How does a small protein grip a surface where a modest greasy patch sits among charged and polar side chains? It has to cover the patch while offering those polar groups something in return for the water they lose. That is the problem posed by a largely helical site on our target, a nucleotide modification associated domain-containing protein from Caudoviricetes.

The target sequence: MTKPTTITEFSEASSNYYETLHNILVSKQTDYGPSNIANAPGGPLNGLRVRIYDKISRINNLIESGAQPENESLVDSFLDLANYAVIATMVLDDKWPDPRRWEHE

Our starting minibinder, 76 residues long: QDFSDAELDFIDDFEDDLDDYLDDADAGGDDDDREDFLDYFYDIFDYNYKFFDLSNPEYYEWLRNEFRDMLRDYFR

A model of the two together, with the target as the first chain:
């Protein structure tokens, strides 16, 4: 894949990463449901900040240890971090699912 | 760092979890791995412990499970 050189190419290239994030988010929500985020002690943002801190610490450790750009743990850490930010915005907007009403499939 | 009794109990329980994990994963774990993860643990714990009432079992169990998940991801 070549680097984008126009705004159209940039828009297309970057949209693929949002699609990847969305697929991971929905897949994890399907697997785990809303309860772990929603019911974190001290509230969902309290739990999310621990997980965000963990991902930042992992990224720093991998970079310091010389991990290559294609390193799966490094990529996954950034993807998780991005999705935790999205989850936090859903929580802030009162759009995170209520575990008592969540339809488990 | 001045930890309460509950926080010291948590640290002791997590060190047991770490030792149990490394014993089960002995094909890949060593003394340097233990020390490396304890540095990682304290990097996170020193910032976050004040946000969790570790005298309350709900907070204690939740945070301990989070560190167990971090442990599995770290050595993956």

None of these binders has been made or tested, so every structure and outcome is computed rather than measured. A script picks each round's swaps and applies them to the current lead, the best design so far. I will always mark target residues as such; the others belong to the binder.

## Round 1: Positions 40, 44, 47 and 59

We begin with Tyr40 to Phe, Ile44 to Arg and Tyr47 to Phe on helix 2, plus Tyr59 to Arg on helix 3. Tyr40 hydrogen-bonds to target Asp54, Ile44 and Tyr47 touch target Tyr53, and Tyr59 meets target Pro41 and Gly42.

The variant underperforms badly in silico, with no reliable placement. Losing the Tyr40 hydroxyl may contribute, but we cannot separate the swaps.

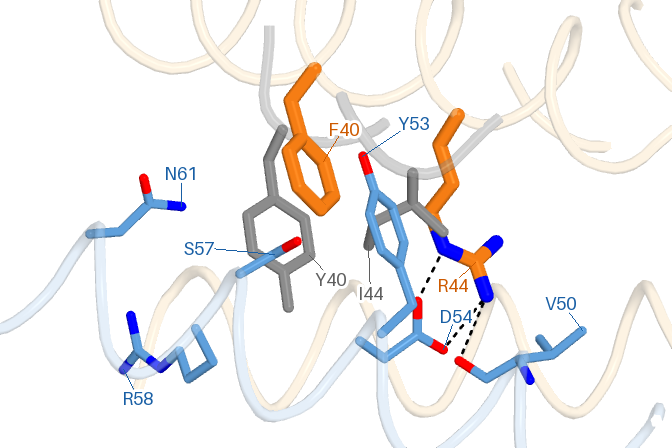
Tyr40 to Phe and Ile44 to Arg near target Tyr53, Asp54 and Ser57, with old side chains gray, new ones orange and target residues blue. Here and below, any dashes link polar atoms that lie close in one sampled model; only those that persist from model to model count as bonds in the text.

## Round 2: Position 40

Now take Tyr40 to His alone. Besides bonding to target Asp54, the tyrosine rests against target Ser57 and Arg58.

By the model, this design is more likely to bind, and it becomes the current lead. His40 hydrogen-bonds to both target Asp54 and Ser57, while Trp62 gains a bond to the backbone of target Asn36. A compact ring that can both donate and accept hydrogen bonds plausibly suits this polar corner.

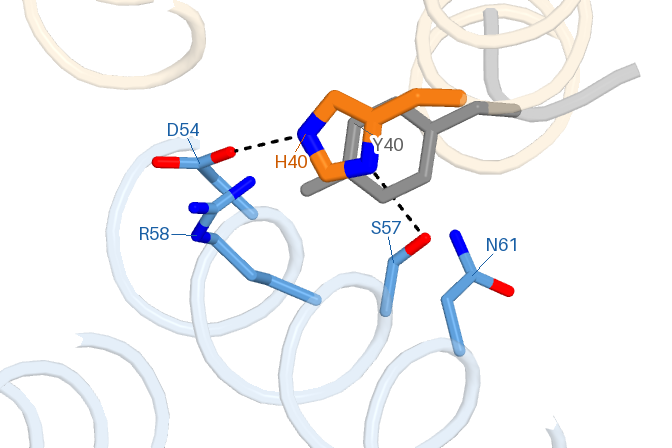
Tyr40 to His beside target Asp54, Ser57 and Arg58.

## Round 3: Positions 48 and 59

Next come Asn48 to Ile, where helix 2 touches target Val50, and Tyr59 to Glu, where the tyrosine covers target Pro41 and bonds to the backbone of target Gly42.

The pair outperforms the current lead in silico, and both swaps carry forward. Ile48 spans target Val50 and Tyr53; Glu59 touches only target Pro41. Better hydrophobic packing is a reasonable guess, though either swap could be responsible.

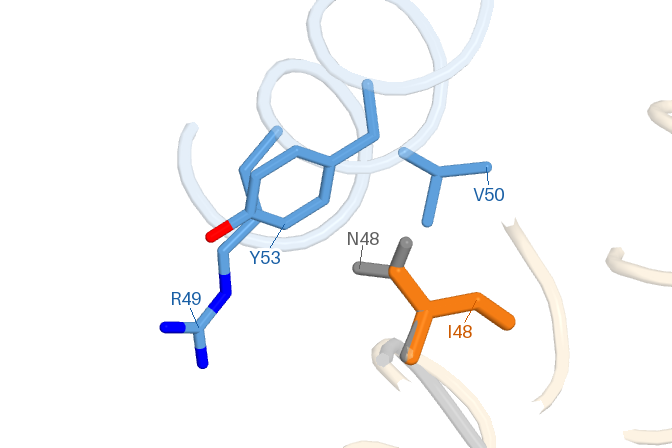
Asn48 to Ile near target Arg49, Val50 and Tyr53.

## Round 4: Positions 52 and 70

Phe52 to Leu changes a loop residue lying against target Pro41 and Val50. Met70 to Arg changes a helix 3 neighbor of target Asp54.

The model finds binding far less likely and cannot settle on an arrangement. Arginine near aspartate sounds attractive, but its bulk, or the loss of the Phe52 ring, may outweigh that attraction.

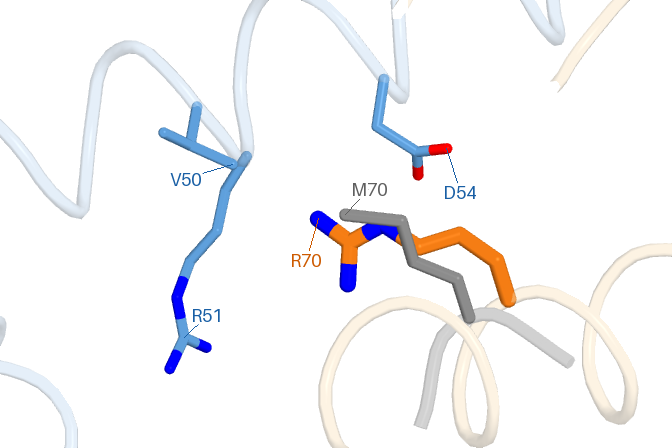
Met70 to Arg near target Val50, Arg51 and Asp54.

## Round 5: Positions 43 and 51

On helix 2 we have Asp43 to Glu and Phe51 to Tyr. Asp43 grazes target Ser57 and Asn61; Phe51 leans on target Arg49 and hydrogen-bonds through its backbone to target Asn46.

In silico it is roughly a tie, so neither stays. Glu43 bonds to target Ser57, apparently to little benefit, and Tyr51 repeats the old contacts.

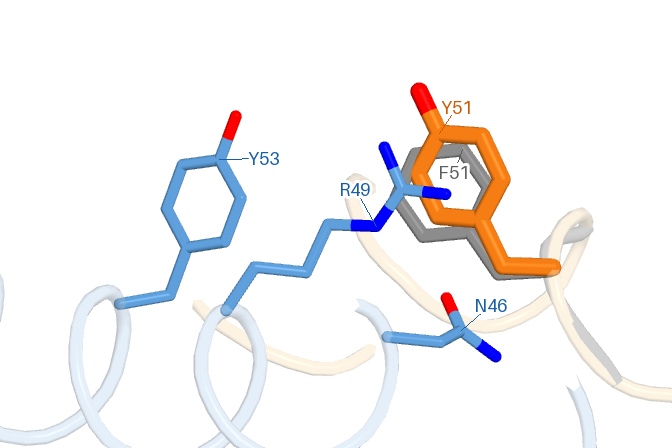
Phe51 to Tyr near target Asn46, Arg49 and Tyr53.

## Round 6: Position 70

What about Met70 to Glu, replacing the methionine that sits against target Asp54?

This swap underperforms by a wide margin in silico. Glu70 still touches that aspartate, bringing negative charges together, and Trp62 loses hold of target Asn36. Repulsion is the likely cause.

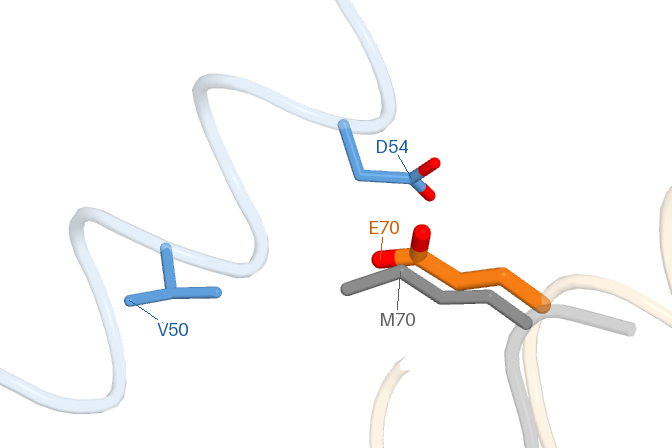
Met70 to Glu beside target Val50 and Asp54.

## Round 7: Position 59

Glu59 to Leu alters the side chain resting on target Pro41.

Binding becomes much less likely, by the model, and no dependable complex emerges. Leucine would seem a natural partner for proline, so the contacts do not explain this.

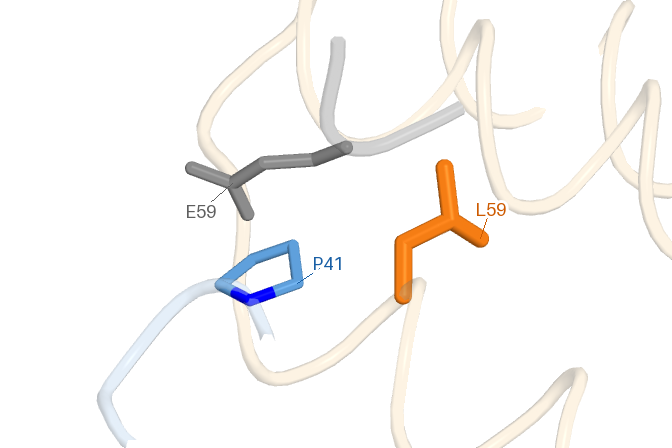
Glu59 to Leu near target Pro41, with the variant laid onto the earlier design's pose.

## Round 8: Position 59 again

Glu59 to Lys reverses the charge at that same contact with target Pro41.

The design heavily underperforms in silico. Lys59 still reaches the proline, but Trp62 and Glu66 lose contacts with target Asn36. Taken with the leucine result, this suggests that glutamate offers something beyond packing, perhaps its charge.

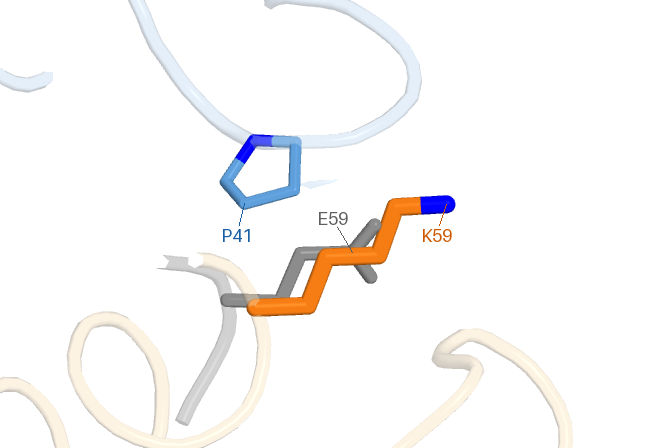
Glu59 to Lys beside target Pro41.

## Round 9: Position 51

Phe51 to Tyr returns by itself, at the contact with target Asn46 and Arg49.

The model rates it about as likely to bind, and the current lead stands. Tyr51 preserves those contacts, and Asp43 picks up a bond to target Ser57. The added hydroxyl seems merely tolerated.

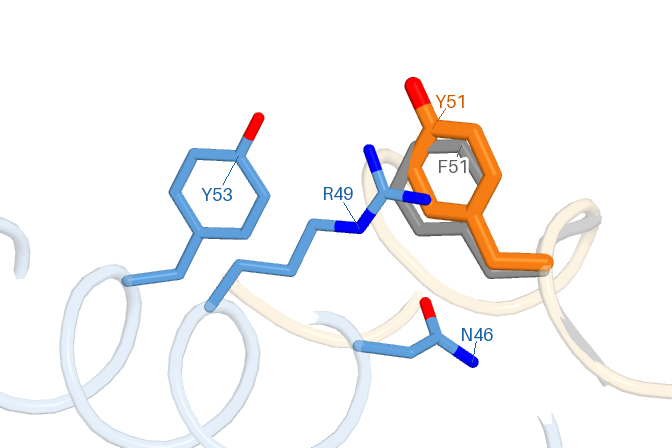
Phe51 to Tyr among target Asn46, Arg49 and Tyr53.

## Round 10: Position 58

Glu58 to Asp shortens a helix 3 residue that has no lasting contact with the target.

Performance in silico hardly moves, and we keep Glu58. Asp58 also stays clear of the target, which probably explains the tie, although Tyr74 loses its backbone bond to target Arg58.

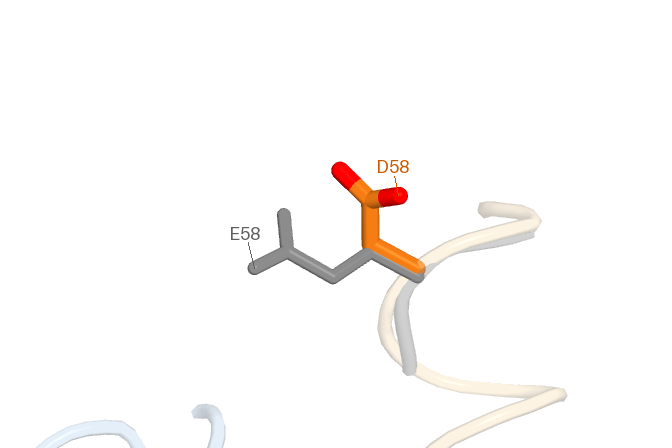
Glu58 to Asp, with no target residue close enough to draw.

## Round 11: Positions 47, 48, 51 and 70

Here Tyr47 to Ser, Ile48 to Tyr, Phe51 to Leu and Met70 to Pro arrive together. Between them, the original side chains cover target Arg49, Val50, Tyr53 and Asp54.

This combination is far less likely to bind, by the model, and its position is uncertain. Proline may disturb helix 3 while the other swaps reshape the packing, but none is isolated.

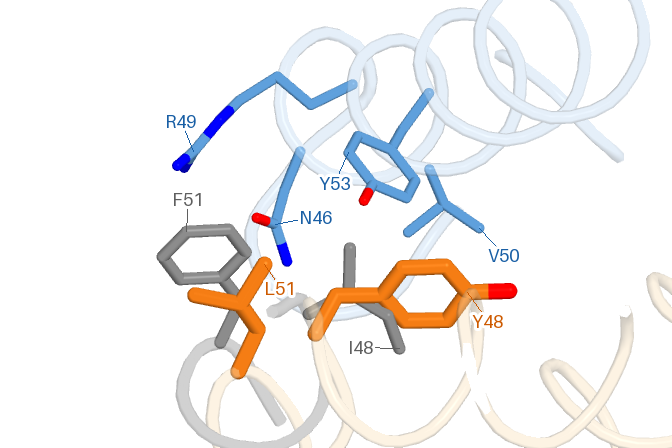
Phe51 to Leu and Ile48 to Tyr near target Asn46, Arg49, Val50 and Tyr53.

## Round 12: Position 74

Consider Tyr74 to Asp on helix 3. The tyrosine lies against target Arg58 and bonds to it through the binder backbone.

The swap underperforms in silico. You might expect a salt bridge, yet Asp74 finds no steady partner. It is probably too short to replace the ring's contact with arginine.

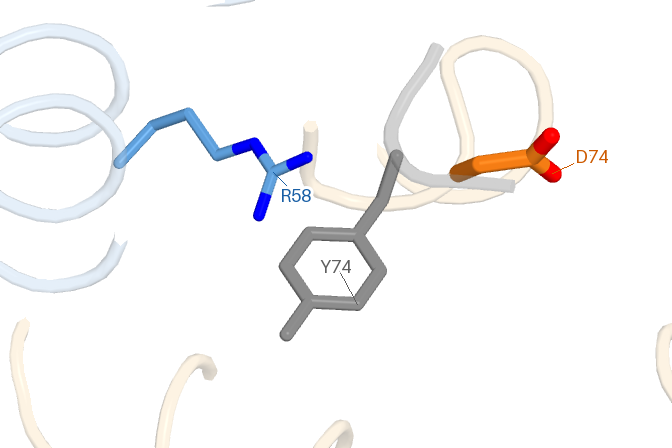
Tyr74 to Asp near target Arg58.

## Round 13: Positions 51, 63, 66 and 74

The swaps are Phe51 to Glu, Leu63 to Ile, Glu66 to Gln and Tyr74 to Gln. The old residues meet target Arg49, Val50, Arg51 and Arg58, respectively.

By the model, the chance of binding drops sharply. Glu51 forms a salt bridge with target Arg49 and both glutamines make hydrogen bonds, but Ile63 loses target Val50 and the bridge to target Arg51 goes. New polar contacts may not repay lost packing.

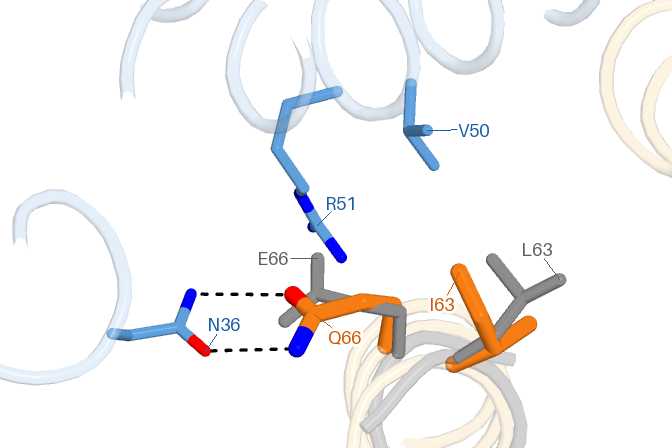
Glu66 to Gln and Leu63 to Ile near target Asn36, Val50 and Arg51.

## Round 14: Position 66

Glu66 to Ala trims a helix 3 residue that hydrogen-bonds to target Asn36 and forms a salt bridge with target Arg51.

The variant runs about level in silico and is not adopted. Ala66 only brushes target Arg51, but Asp69 takes over the bridge, which likely cushions the loss.

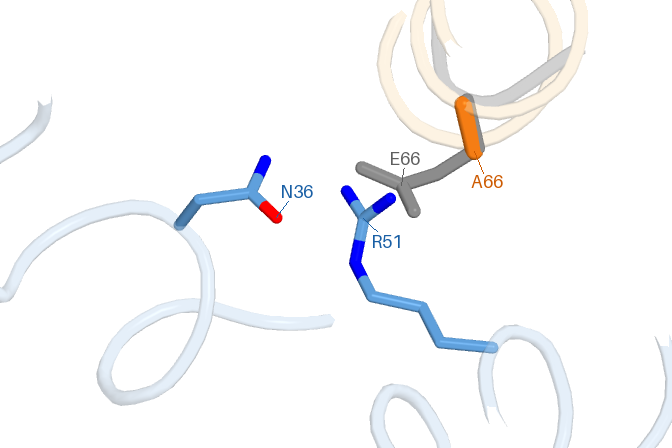
Glu66 to Ala near target Asn36 and Arg51.

## Round 15: Positions 47, 48, 51 and 52

Now we have Tyr47 to Lys, Ile48 to Met, Phe51 to Trp and Phe52 to Tyr. This stretch covers target Pro41, Arg49, Val50 and Tyr53.

In silico, the set greatly underperforms. Trp51 spreads across target Arg49, Val50 and Tyr53, but Met48 misses target Tyr53, Leu63 leaves target Val50, and Trp62 leaves target Gly47. Perhaps the added bulk displaces helix 3.

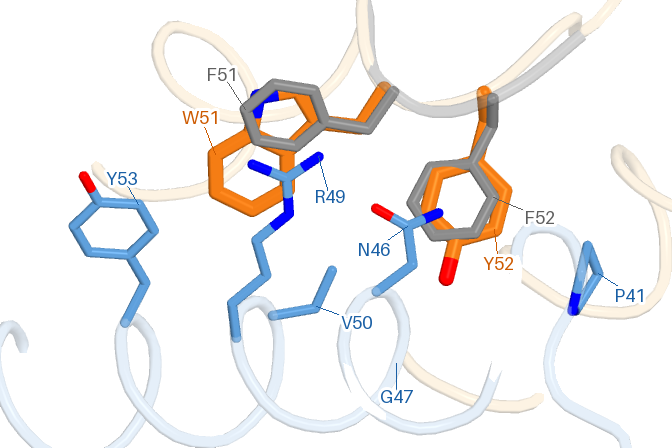
Phe51 to Trp and Phe52 to Tyr near target Pro41, Arg49, Val50 and Tyr53.

## Round 16: Positions 47, 50, 51 and 70

This round combines Tyr47 to Asn, Lys50 to Pro, Phe51 to Tyr and Met70 to Ile. Tyr47 touches target Tyr53, Phe51 target Asn46 and Arg49, and Met70 target Asp54. Lys50, on helix 2, has no regular target partner.

The model judges this design more likely to bind, and all four swaps enter the current lead. Those positions keep their partners, while Ile48 reaches target Arg49 and Asp43 bonds to target Ser57. A subtle repositioning may help. Tyr51 was neutral alone, but we cannot divide the credit further.

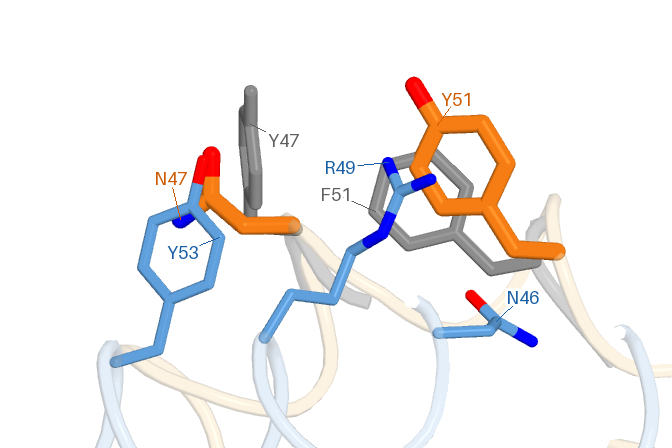
Phe51 to Tyr and Tyr47 to Asn near target Asn46, Arg49 and Tyr53.

## Round 17: Positions 73 and 74

Asp73 to Tyr and Tyr74 to Phe both concern target Arg58, which Asp73 holds through its backbone and Tyr74 by packing.

Together they make binding less likely, by the model. Tyr73 has no persistent contact, and Phe74 just skims the arginine. A looser hold on this edge is the probable cost.

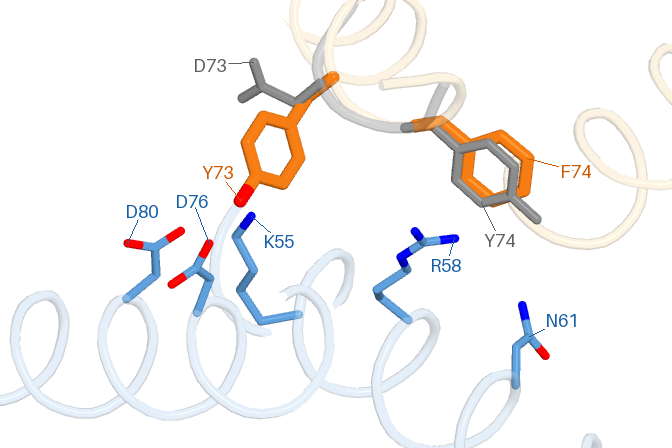
Asp73 to Tyr and Tyr74 to Phe near target Lys55, Arg58 and Asn61.

## Round 18: Position 73

Asp73 to Glu lengthens the residue whose backbone bonds to target Arg58.

We see little change in silico, so Asp73 remains. Glu73 forms a salt bridge with target Lys55 but also approaches target Asp54 and Asp80. Attraction and repulsion may cancel.

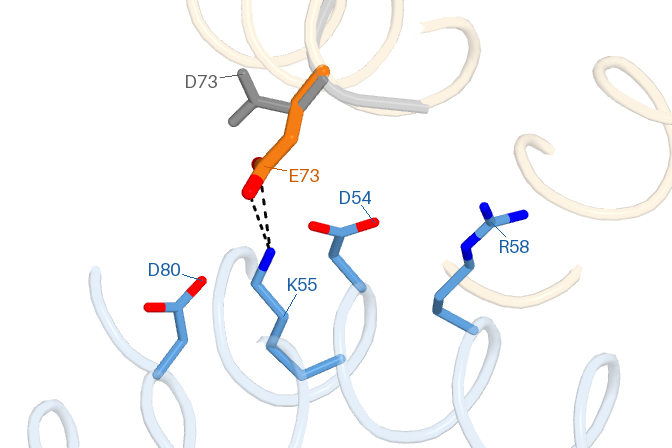
Asp73 to Glu among target Asp54, Lys55, Arg58 and Asp80.

## Round 19: Positions 40, 44, 47 and 62

Take His40 to Glu, Ile44 to Asn, Asn47 to Tyr and Trp62 to Lys. The first three cover target Tyr53, Asp54, Ser57 and Arg58; Trp62, on helix 3, nestles among target Asn36, Ala40, Pro41 and Gly47.

The variant severely underperforms in silico and cannot be placed with confidence. An acid near target Asp54 and the missing tryptophan ring are both plausible causes.

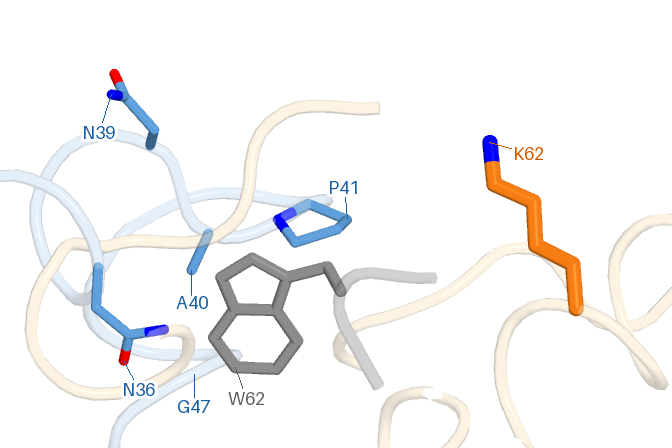
Trp62 to Lys near target Asn36, Ala40, Pro41 and Gly47, with the variant laid onto the earlier design's pose.

## What the predictions favor

The best design comes from round 16 and is far more likely to bind than the start, by the model. It carries Tyr40 to His, Tyr47 to Asn, Asn48 to Ile, Lys50 to Pro, Phe51 to Tyr, Tyr59 to Glu and Met70 to Ile.

Its sequence: QDFSDAELDFIDDFEDDLDDYLDDADAGGDDDDREDFLDHFYDIFDNIYPYFDLSNPEEYEWLRNEFRDILRDYFR

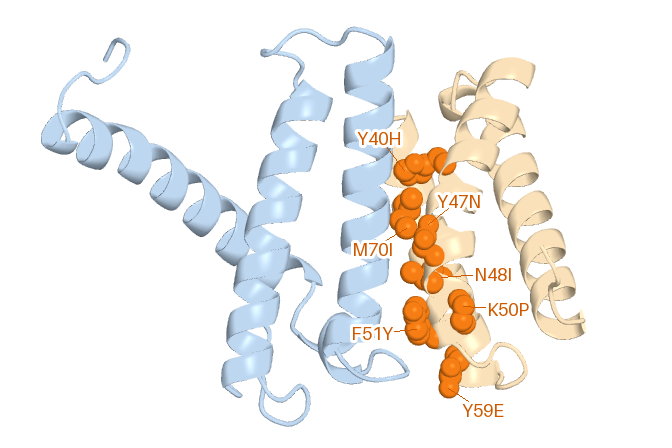
The whole final complex, with the target pale blue, the binder pale orange and side chains that differ from the start as orange spheres.

The predictions favor a hydrophobic center, with Ile44, Ile48, Phe52, Trp62 and Leu63 covering target Pro41, Val50 and Tyr53, though the evidence there comes from grouped swaps. Around it, they favor histidine at binder position 40 to bond with target Asp54 and Ser57, and glutamate over leucine or lysine at 59. Rings appear to suit the arginines: phenylalanine or tyrosine at 51 for target Arg49, and tyrosine at 74 for target Arg58. Glu66 looks replaceable when Asp69 can pair with target Arg51.

They argue against shrinking Tyr74 to aspartate, and against combinations that trade central packing for new polar contacts. Beside target Asp54, they favor a nonpolar side chain at binder position 70, methionine or isoleucine, and strongly disfavor glutamate.